The target was an IclR-ED domain-containing protein from an unclassified Rathayibacter, with this sequence: MVERGGDGEFRVAWVVHGWFRAAGAPLIVARGGPLVAEAARSLRACAFVTVLAGMRSLTLVEELELAGDGLAMIPWLGRAHPIVGSDGGPTMLMDLEPDELAQLFPARHTPRDLTRFLRRMQRVRRDGVLSMQAYDDAGMVSISAPIRDASGAVVAAACLVGMTDDVTARSRELERAAMRLAEAVSAVLR

The starting design was a 65-residue helical minibinder: SEEYSEEEKEKFKKELREEFKDLKKDGLSPEEVLSEHLKIVKFNAKNEKKTESFFDIFREVASEF

Folding the sequences together gives this model.
Amino acid sequence: MVERGGDGEFRVAWVVHGWFRAAGAPLIVARGGPLVAEAARSLRACAFVTVLAGMRSLTLVEELELAGDGLAMIPWLGRAHPIVGSDGGPTMLMDLEPDELAQLFPARHTPRDLTRFLRRMQRVRRDGVLSMQAYDDAGMVSISAPIRDASGAVVAAACLVGMTDDVTARSRELERAAMRLAEAVSAVLR
Amino acid sequence: SEEYSEEEKEKFKKELREEFKDLKKDGLSPEEVLSEHLKIVKFNAKNEKKTESFFDIFREVASEF
């Protein structure tokens, strides 16, 4: 990565950290798919698992199960998104320290973007689940919960996405479901 | 270039008020968010004047909540 005078040691350490967090990806792909598909079908919501891969989020498993009301979603499977702003981003980063987070917020990010991200991180730290406006779509809400490996480290996020009116009408149900999905996938990694 | 314009400052205040409404709705403390924010910005800050102006604005808006 090329930036104005970046600290090479920070960049290398951050990249290695991301690779370590992705170590469970084969198991998530192999054993997470059925869990995600069942959650999406039973909840009638889009469901996916995303992992931290370097400075980006990568969706490993996905089931797009929206009630046929014409929702146009760009499939996330196999795509990498900037971790800041991505669905599940604050959840995957919830345990990072400020110096680690500083690598993600270069000078061109606004103070509002950082404040919003920190609010979302603190909410998931407190509640174990996060609802937020979905990435790329003001008309949808994403709900995410942390997936932890055997060491207790957050290595992924389980996410549900749906239309704002639908999600807000049953938000407690979907929050509990996101946490149950995250725990089911975490059990695969233990 | 070395300092935020008055228009930029007013824009930041409006944006922060929106986030602080959400902070209050979430039952979260602006003080905890400010503490983490300060650590992150000070680590990366290259322009102390803009950094000080941001902190002044943040504290001003936080006092409204």

The site was a largely helical surface running from target P98 to R126. It combined nonpolar residues (P98, L101, A102, P111, L114 and L118) with a run of arginines (R112, R116, R119, R123, R125 and R126). The binder's first helix lay along target P111 to R123, its second reached from R125 across L118 to P98, and its third touched P111. All structures and binding changes here were computed, not measured. Each variant was built on the running best and compared with it, and mutations always refer to the binder.

Relative to the starting design, E36→L + I40→M made a poorer predicted binder. Binder E36 had formed a salt bridge with target R125 and a hydrogen bond with Q122, neither available to a leucine side chain. Binder I40 had nestled among target P98, L101, A102, L114 and L118, where a longer, more flexible methionine might fit less well. The variant could not be placed reliably, and either mutation could have been responsible.

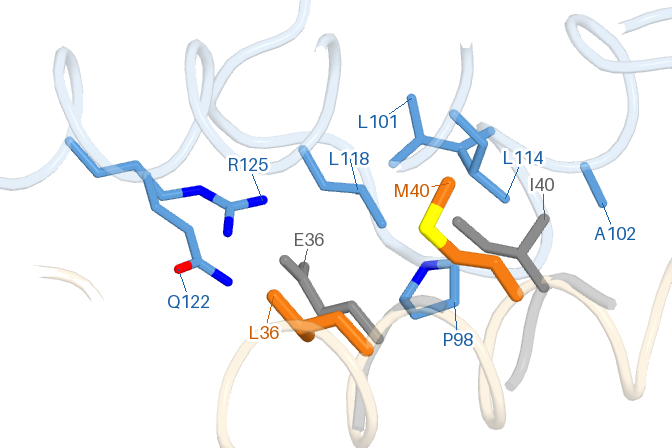
E36→L + I40→M overlaid on the earlier pose near target P98, L118 and R125, with old side chains gray, new ones orange and target residues blue. The close-ups each come from a single predicted structure, whose polar contacts are dashed; the text counts only contacts that most of the models share.

With F20→L + E36→S included, the binder was expected to underperform the running best, still the starting design. Binder F20 had only grazed target T115, so it may have mattered more to the binder's own core. Serine at 36 was uncharged and probably too short to reach target R125. No dependable pose emerged to separate these explanations.

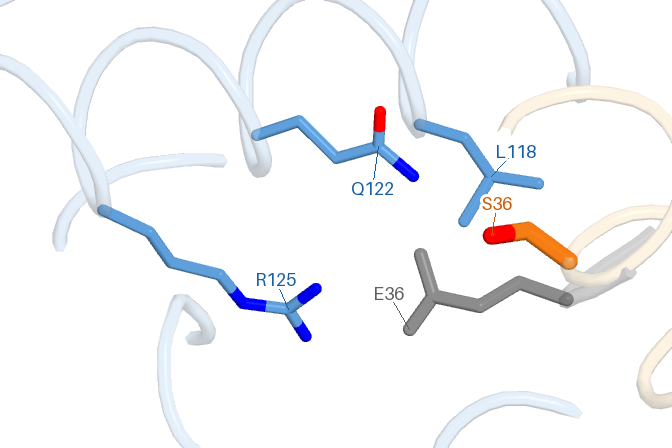
E36→S overlaid on the earlier pose beside target L118, Q122 and R125.

For F54→L, the prediction was a large improvement, and this variant became the running best. Binder F54, in the third helix, had rested against target P111, whereas leucine hardly reached it. The gains came in the first helix, where L16 met target P111, F20 settled against T115, and E15 took over from E19 in pairing with R112. The smaller side chain may have let that helix seat more closely.

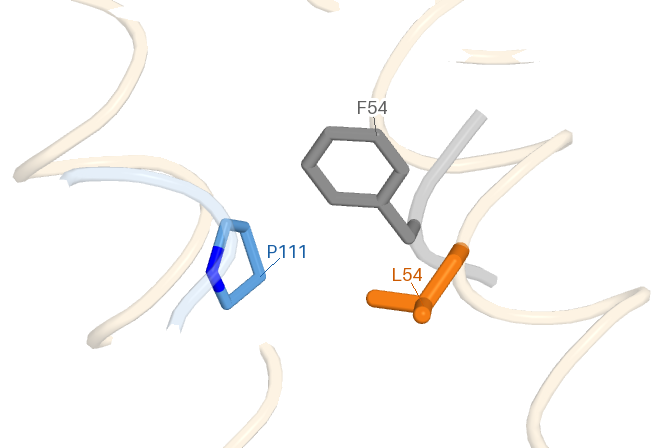
F54→L beside target P111.

S29→D left predicted binding about where it was and was not kept. Neither side chain at this loop position made a lasting target contact, which plausibly explained the indifference. Elsewhere, binder H37 traded a hydrogen bond to the backbone of target P111 for packing against that residue.

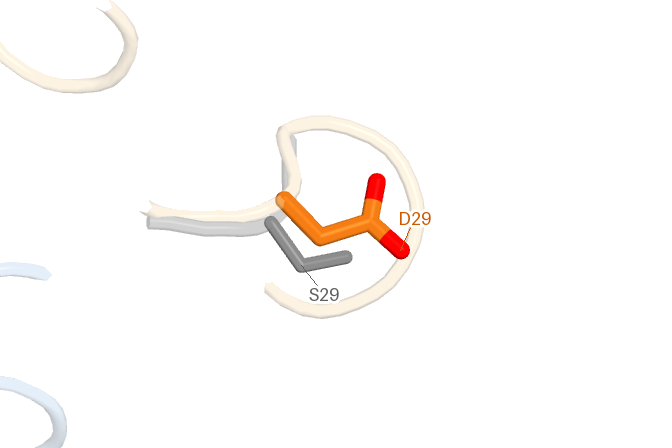
S29→D, with no target residue close enough to be drawn.

Relative to the running best, L28→D made a far poorer predicted binder. Binder L28, in the loop between the first two helices, had lain against target R119 and Q122, and the variant had no reliable pose. An acid near arginines might seem attractive, but arginine also offers a stretch of hydrocarbon, and leucine was probably covering it.

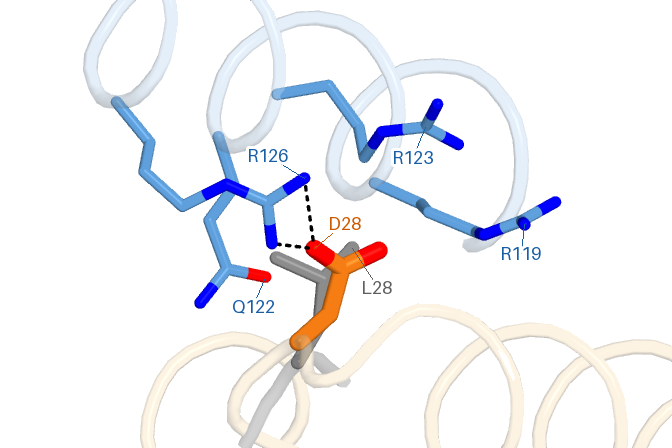
L28→D near target R119, Q122, R123 and R126.

Carrying F12→W + S29→Y, the binder was expected to fall short of the running best. Tryptophan leaned on target P111 as phenylalanine had, tyrosine stayed clear of the target as serine had, and binder H37 gained packing on P111. These contacts did not explain the decline.

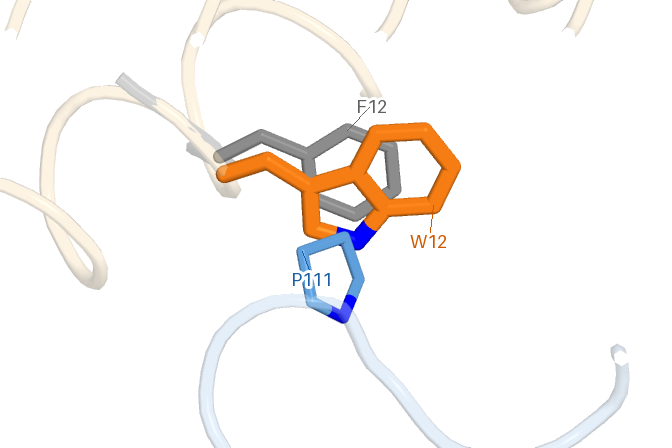
F12→W beside target P111.

The predicted call on F12→I + L23→K was much weaker binding. Isoleucine removed the flat ring that binder F12 had set against target P111. Lysine brought a positive charge to where binder L23 had touched target R119, inviting repulsion. Either could account for the failure to find a credible pose.

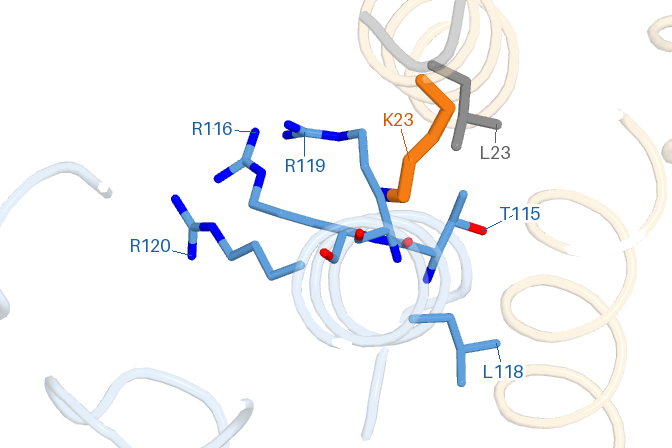
L23→K overlaid on the earlier pose near target T115, R116 and R119.

H37→A + K39→R improved predicted binding, and both mutations were carried forward. Binder H37 had hydrogen-bonded to target T115 and the P111 backbone while packing against L114, T115 and L118. Alanine merely brushed the leucines, so those bonds were evidently dispensable in this pair. Arginine at 39 kept lysine's contact with target P98 and added a salt bridge to D99, while binder E36 reached P98 and F43 reached Q103. The new charge pair, relief of crowding at 37, or both may have helped.

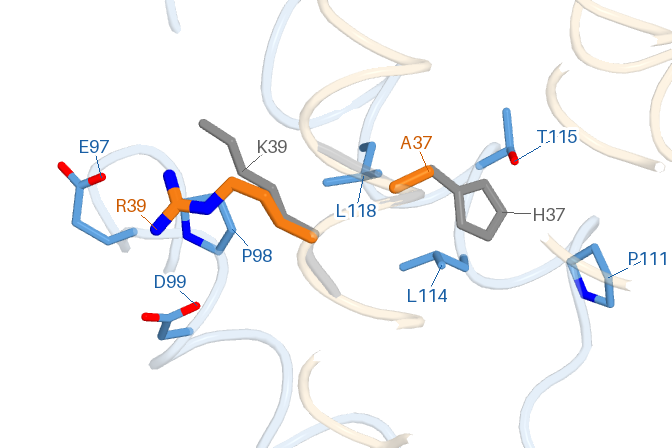
H37→A + K39→R near target P98, D99, L114 and L118.

Against this new running best, E19→D + L28→V made a much poorer predicted binder, with no trustworthy pose. Binder E19 had stretched across target R112, T115 and R116, forming salt bridges with R116 and R119, while L28 had covered R119, Q122 and R123. Both replacements kept the chemistry but shortened the side chain, suggesting that reach mattered at one position or both.

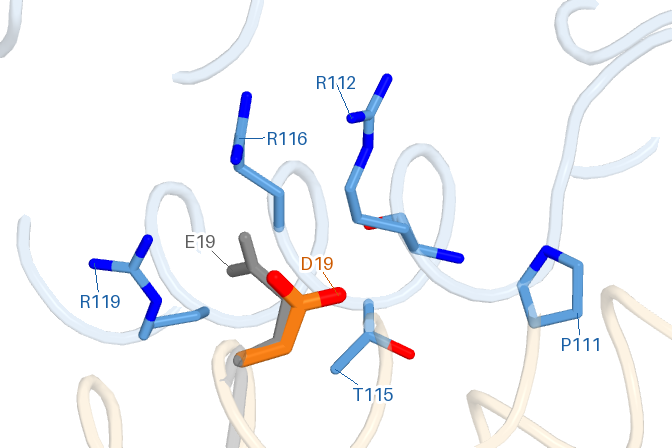
E19→D overlaid on the earlier pose near target R112, T115, R116 and R119.

With D22→L + D26→E, the binder was expected to outbind the running best, and this variant replaced it. Leucine at 22 gave up a salt bridge to target R119 but still packed against it. Glutamate at 26 preserved the salt bridges to R119 and R123 and the backbone hydrogen bond to R126. Binder S29 gained a backbone hydrogen bond to target Q122, and V33 packed against Q122 too. With binder E19 and E26 available to pair with R119, a nonpolar neighbor may have served better than another acid, though neither mutation was tried alone.

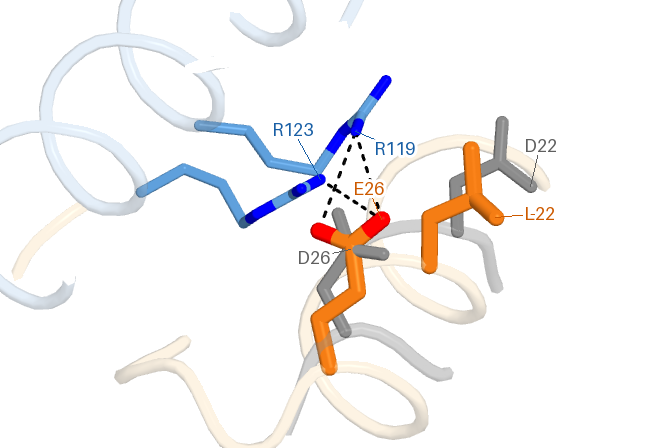
D22→L + D26→E beside target R119 and R123.

For F58→I, the computed call was a large loss of binding. Binder F58, in the third helix, had packed against target P111, and without it the binder's placement became uncertain. Aromatic faces stack well on proline rings, and a branched isoleucine probably could not supply that surface.

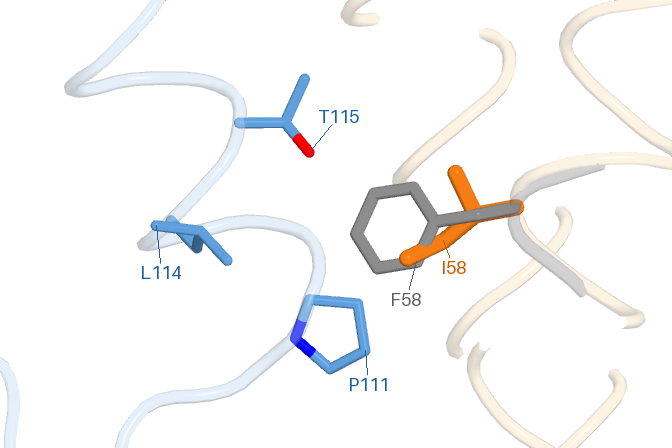
F58→I overlaid on the earlier pose near target P111, L114 and T115.

A37→M + N44→W sharply impaired predicted binding and left no convincing pose. Binder A37 had only skimmed target L114 and L118, while N44 had hydrogen-bonded to the backbone of A102 and F105. Tryptophan could not be expected to reproduce that amide's bonding, and both mutations added bulk that may have crowded the interface.

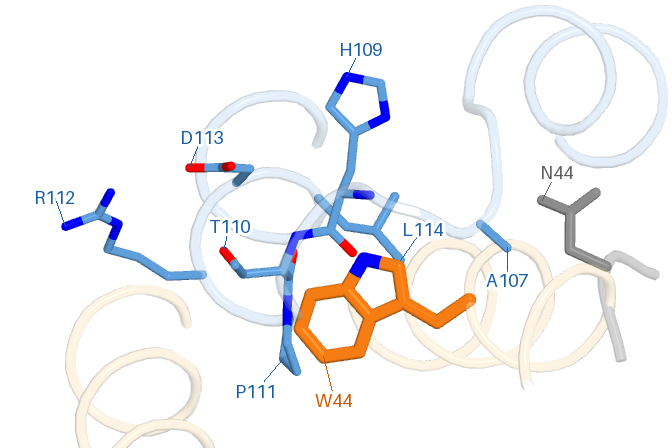
N44→W overlaid on the earlier pose near target A107, P111 and L114.

Relative to the running best, E15→Q made a far poorer predicted binder. Binder E15 had packed against target R112 and formed a salt bridge with it. Glutamine has nearly the same shape without the charge, so the loss of a reliable pose pointed to the charge as the important feature.

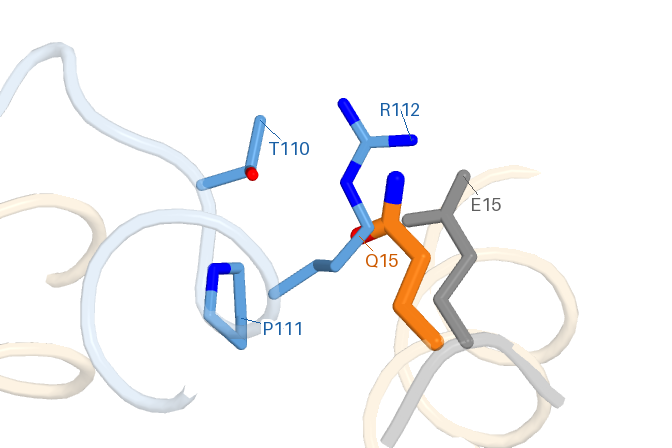
E15→Q overlaid on the earlier pose near target P111 and R112.

With L23→D + R39→N included, the binder was expected to trail the running best by a wide margin. Aspartate removed the nonpolar surface that binder L23 had offered target R119, and asparagine could not keep the salt bridge from binder R39 to target D99. The pose was again uncertain. Both charges had now fared badly at 23, hinting at a nonpolar preference, though each came with a second mutation.

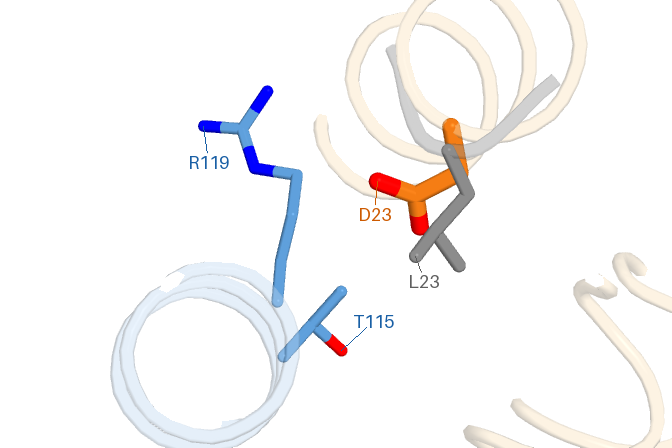
L23→D near target T115 and R119.

The predicted call on S29→D + E36→D was little change, and neither was kept. Position 29 retained its hydrogen bond to target Q122, as suited a bond made through the backbone. Aspartate at 36 still touched target P98 and L118 but lost the R125 salt bridge, so that bridge appeared dispensable here. Binder E32 gained a hydrogen bond to Q122 and A37 packed on L114, perhaps offsetting packing lost by V33 and I40.

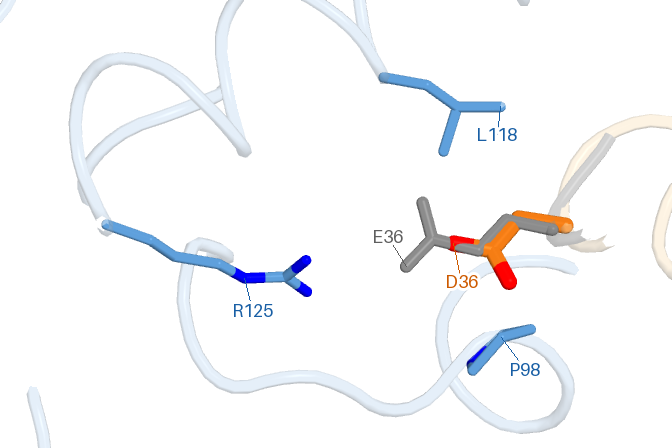
E36→D near target P98, L118 and R125.

F58→Y scarcely moved predicted binding and was not carried forward. Tyrosine kept the ring against target P111, supporting the idea that 58 needed an aromatic residue. It added hydrogen bonds to T115 and the P111 backbone, but binder N44 lost its bond to the backbone of target F105, and there was no net gain.

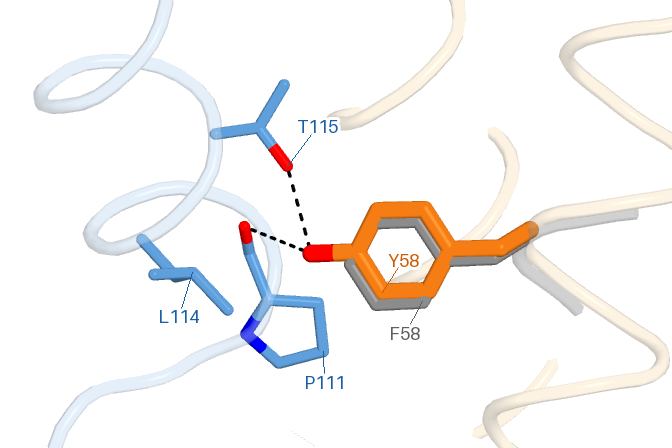
F58→Y near target P111, L114 and T115.

Relative to the running best, S29→N + F58→Y made a much poorer predicted binder, without a dependable pose. Since tyrosine alone had been tolerated, suspicion fell on asparagine or on the combination. The earlier contacts offered no explanation, because binder S29 had bonded to target Q122 through its backbone and aspartate had been accepted there.

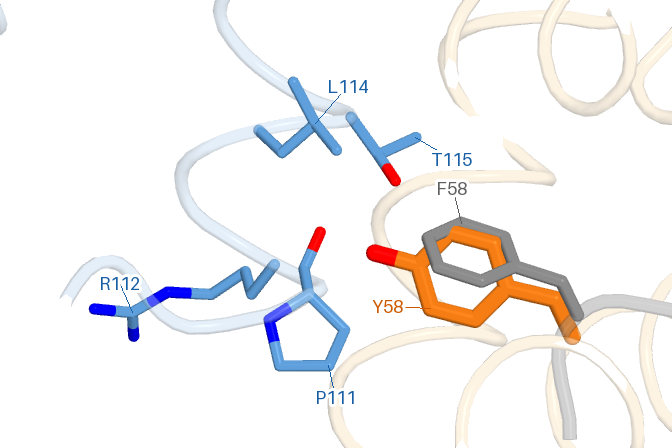
F58→Y overlaid on the earlier pose near target P111, L114 and T115.

Carrying L22→R, the binder was expected to fall far below the running best. Binder L22 had rested on target R119, and the variant could not be placed with confidence. Both aspartate and leucine had been accommodated here, so repulsion between the new arginine and the target's arginines seemed the likeliest cause.

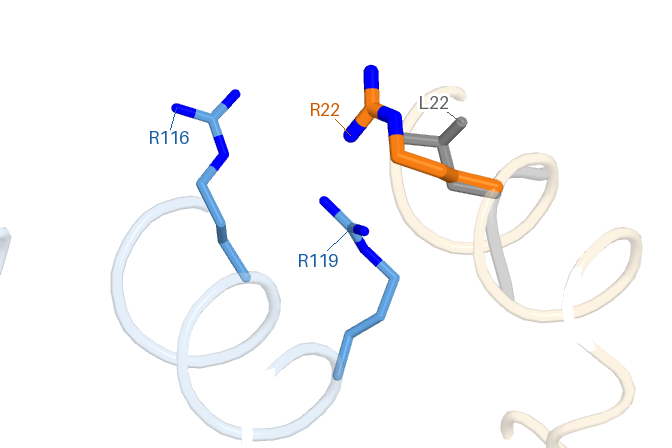
L22→R overlaid on the earlier pose beside target R116 and R119.

The best design overall carried D22→L + D26→E + H37→A + K39→R + F54→L. It had a confidently modelled interface and was predicted to bind far better than the starting design.

Its sequence was: SEEYSEEEKEKFKKELREEFKLLKKEGLSPEEVLSEALRIVKFNAKNEKKTESLFDIFREVASEF

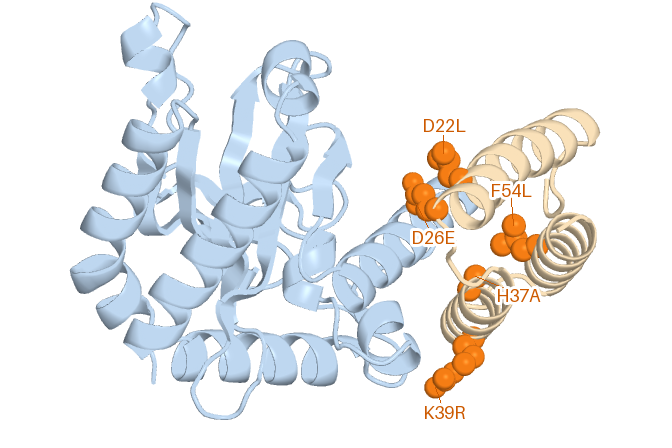
The whole final complex, with the target pale blue, the binder pale orange and the side chains that differ from the start as orange spheres.

Taken together, the predictions favored meeting the target's arginines with both charge and nonpolar cover. Glutamates at binder 15, 19 and 26 paired with target R112, R116, R119 and R123, while leucines at 22, 23 and 28 lay against R119. Around target P111, the predictions favored an aromatic ring at binder 58 and leucine over phenylalanine at 54, with F12 and L16 completing the contact. In the second helix, the best design set I40 in the target's nonpolar patch, a small residue at 37, R39 against target D99 and N44 against the target backbone, although the evidence there came from paired mutations.

The clearest things to avoid, on these predictions, were losing the charge at binder 15, an arginine at 22, an acid at 28 and losing the ring at 58. Paired mutations also cautioned against charging 23, shortening 19 or 28, and adding bulk at 37 or 44. Extra hydrogen bonds or salt bridges did not by themselves ensure better predicted binding.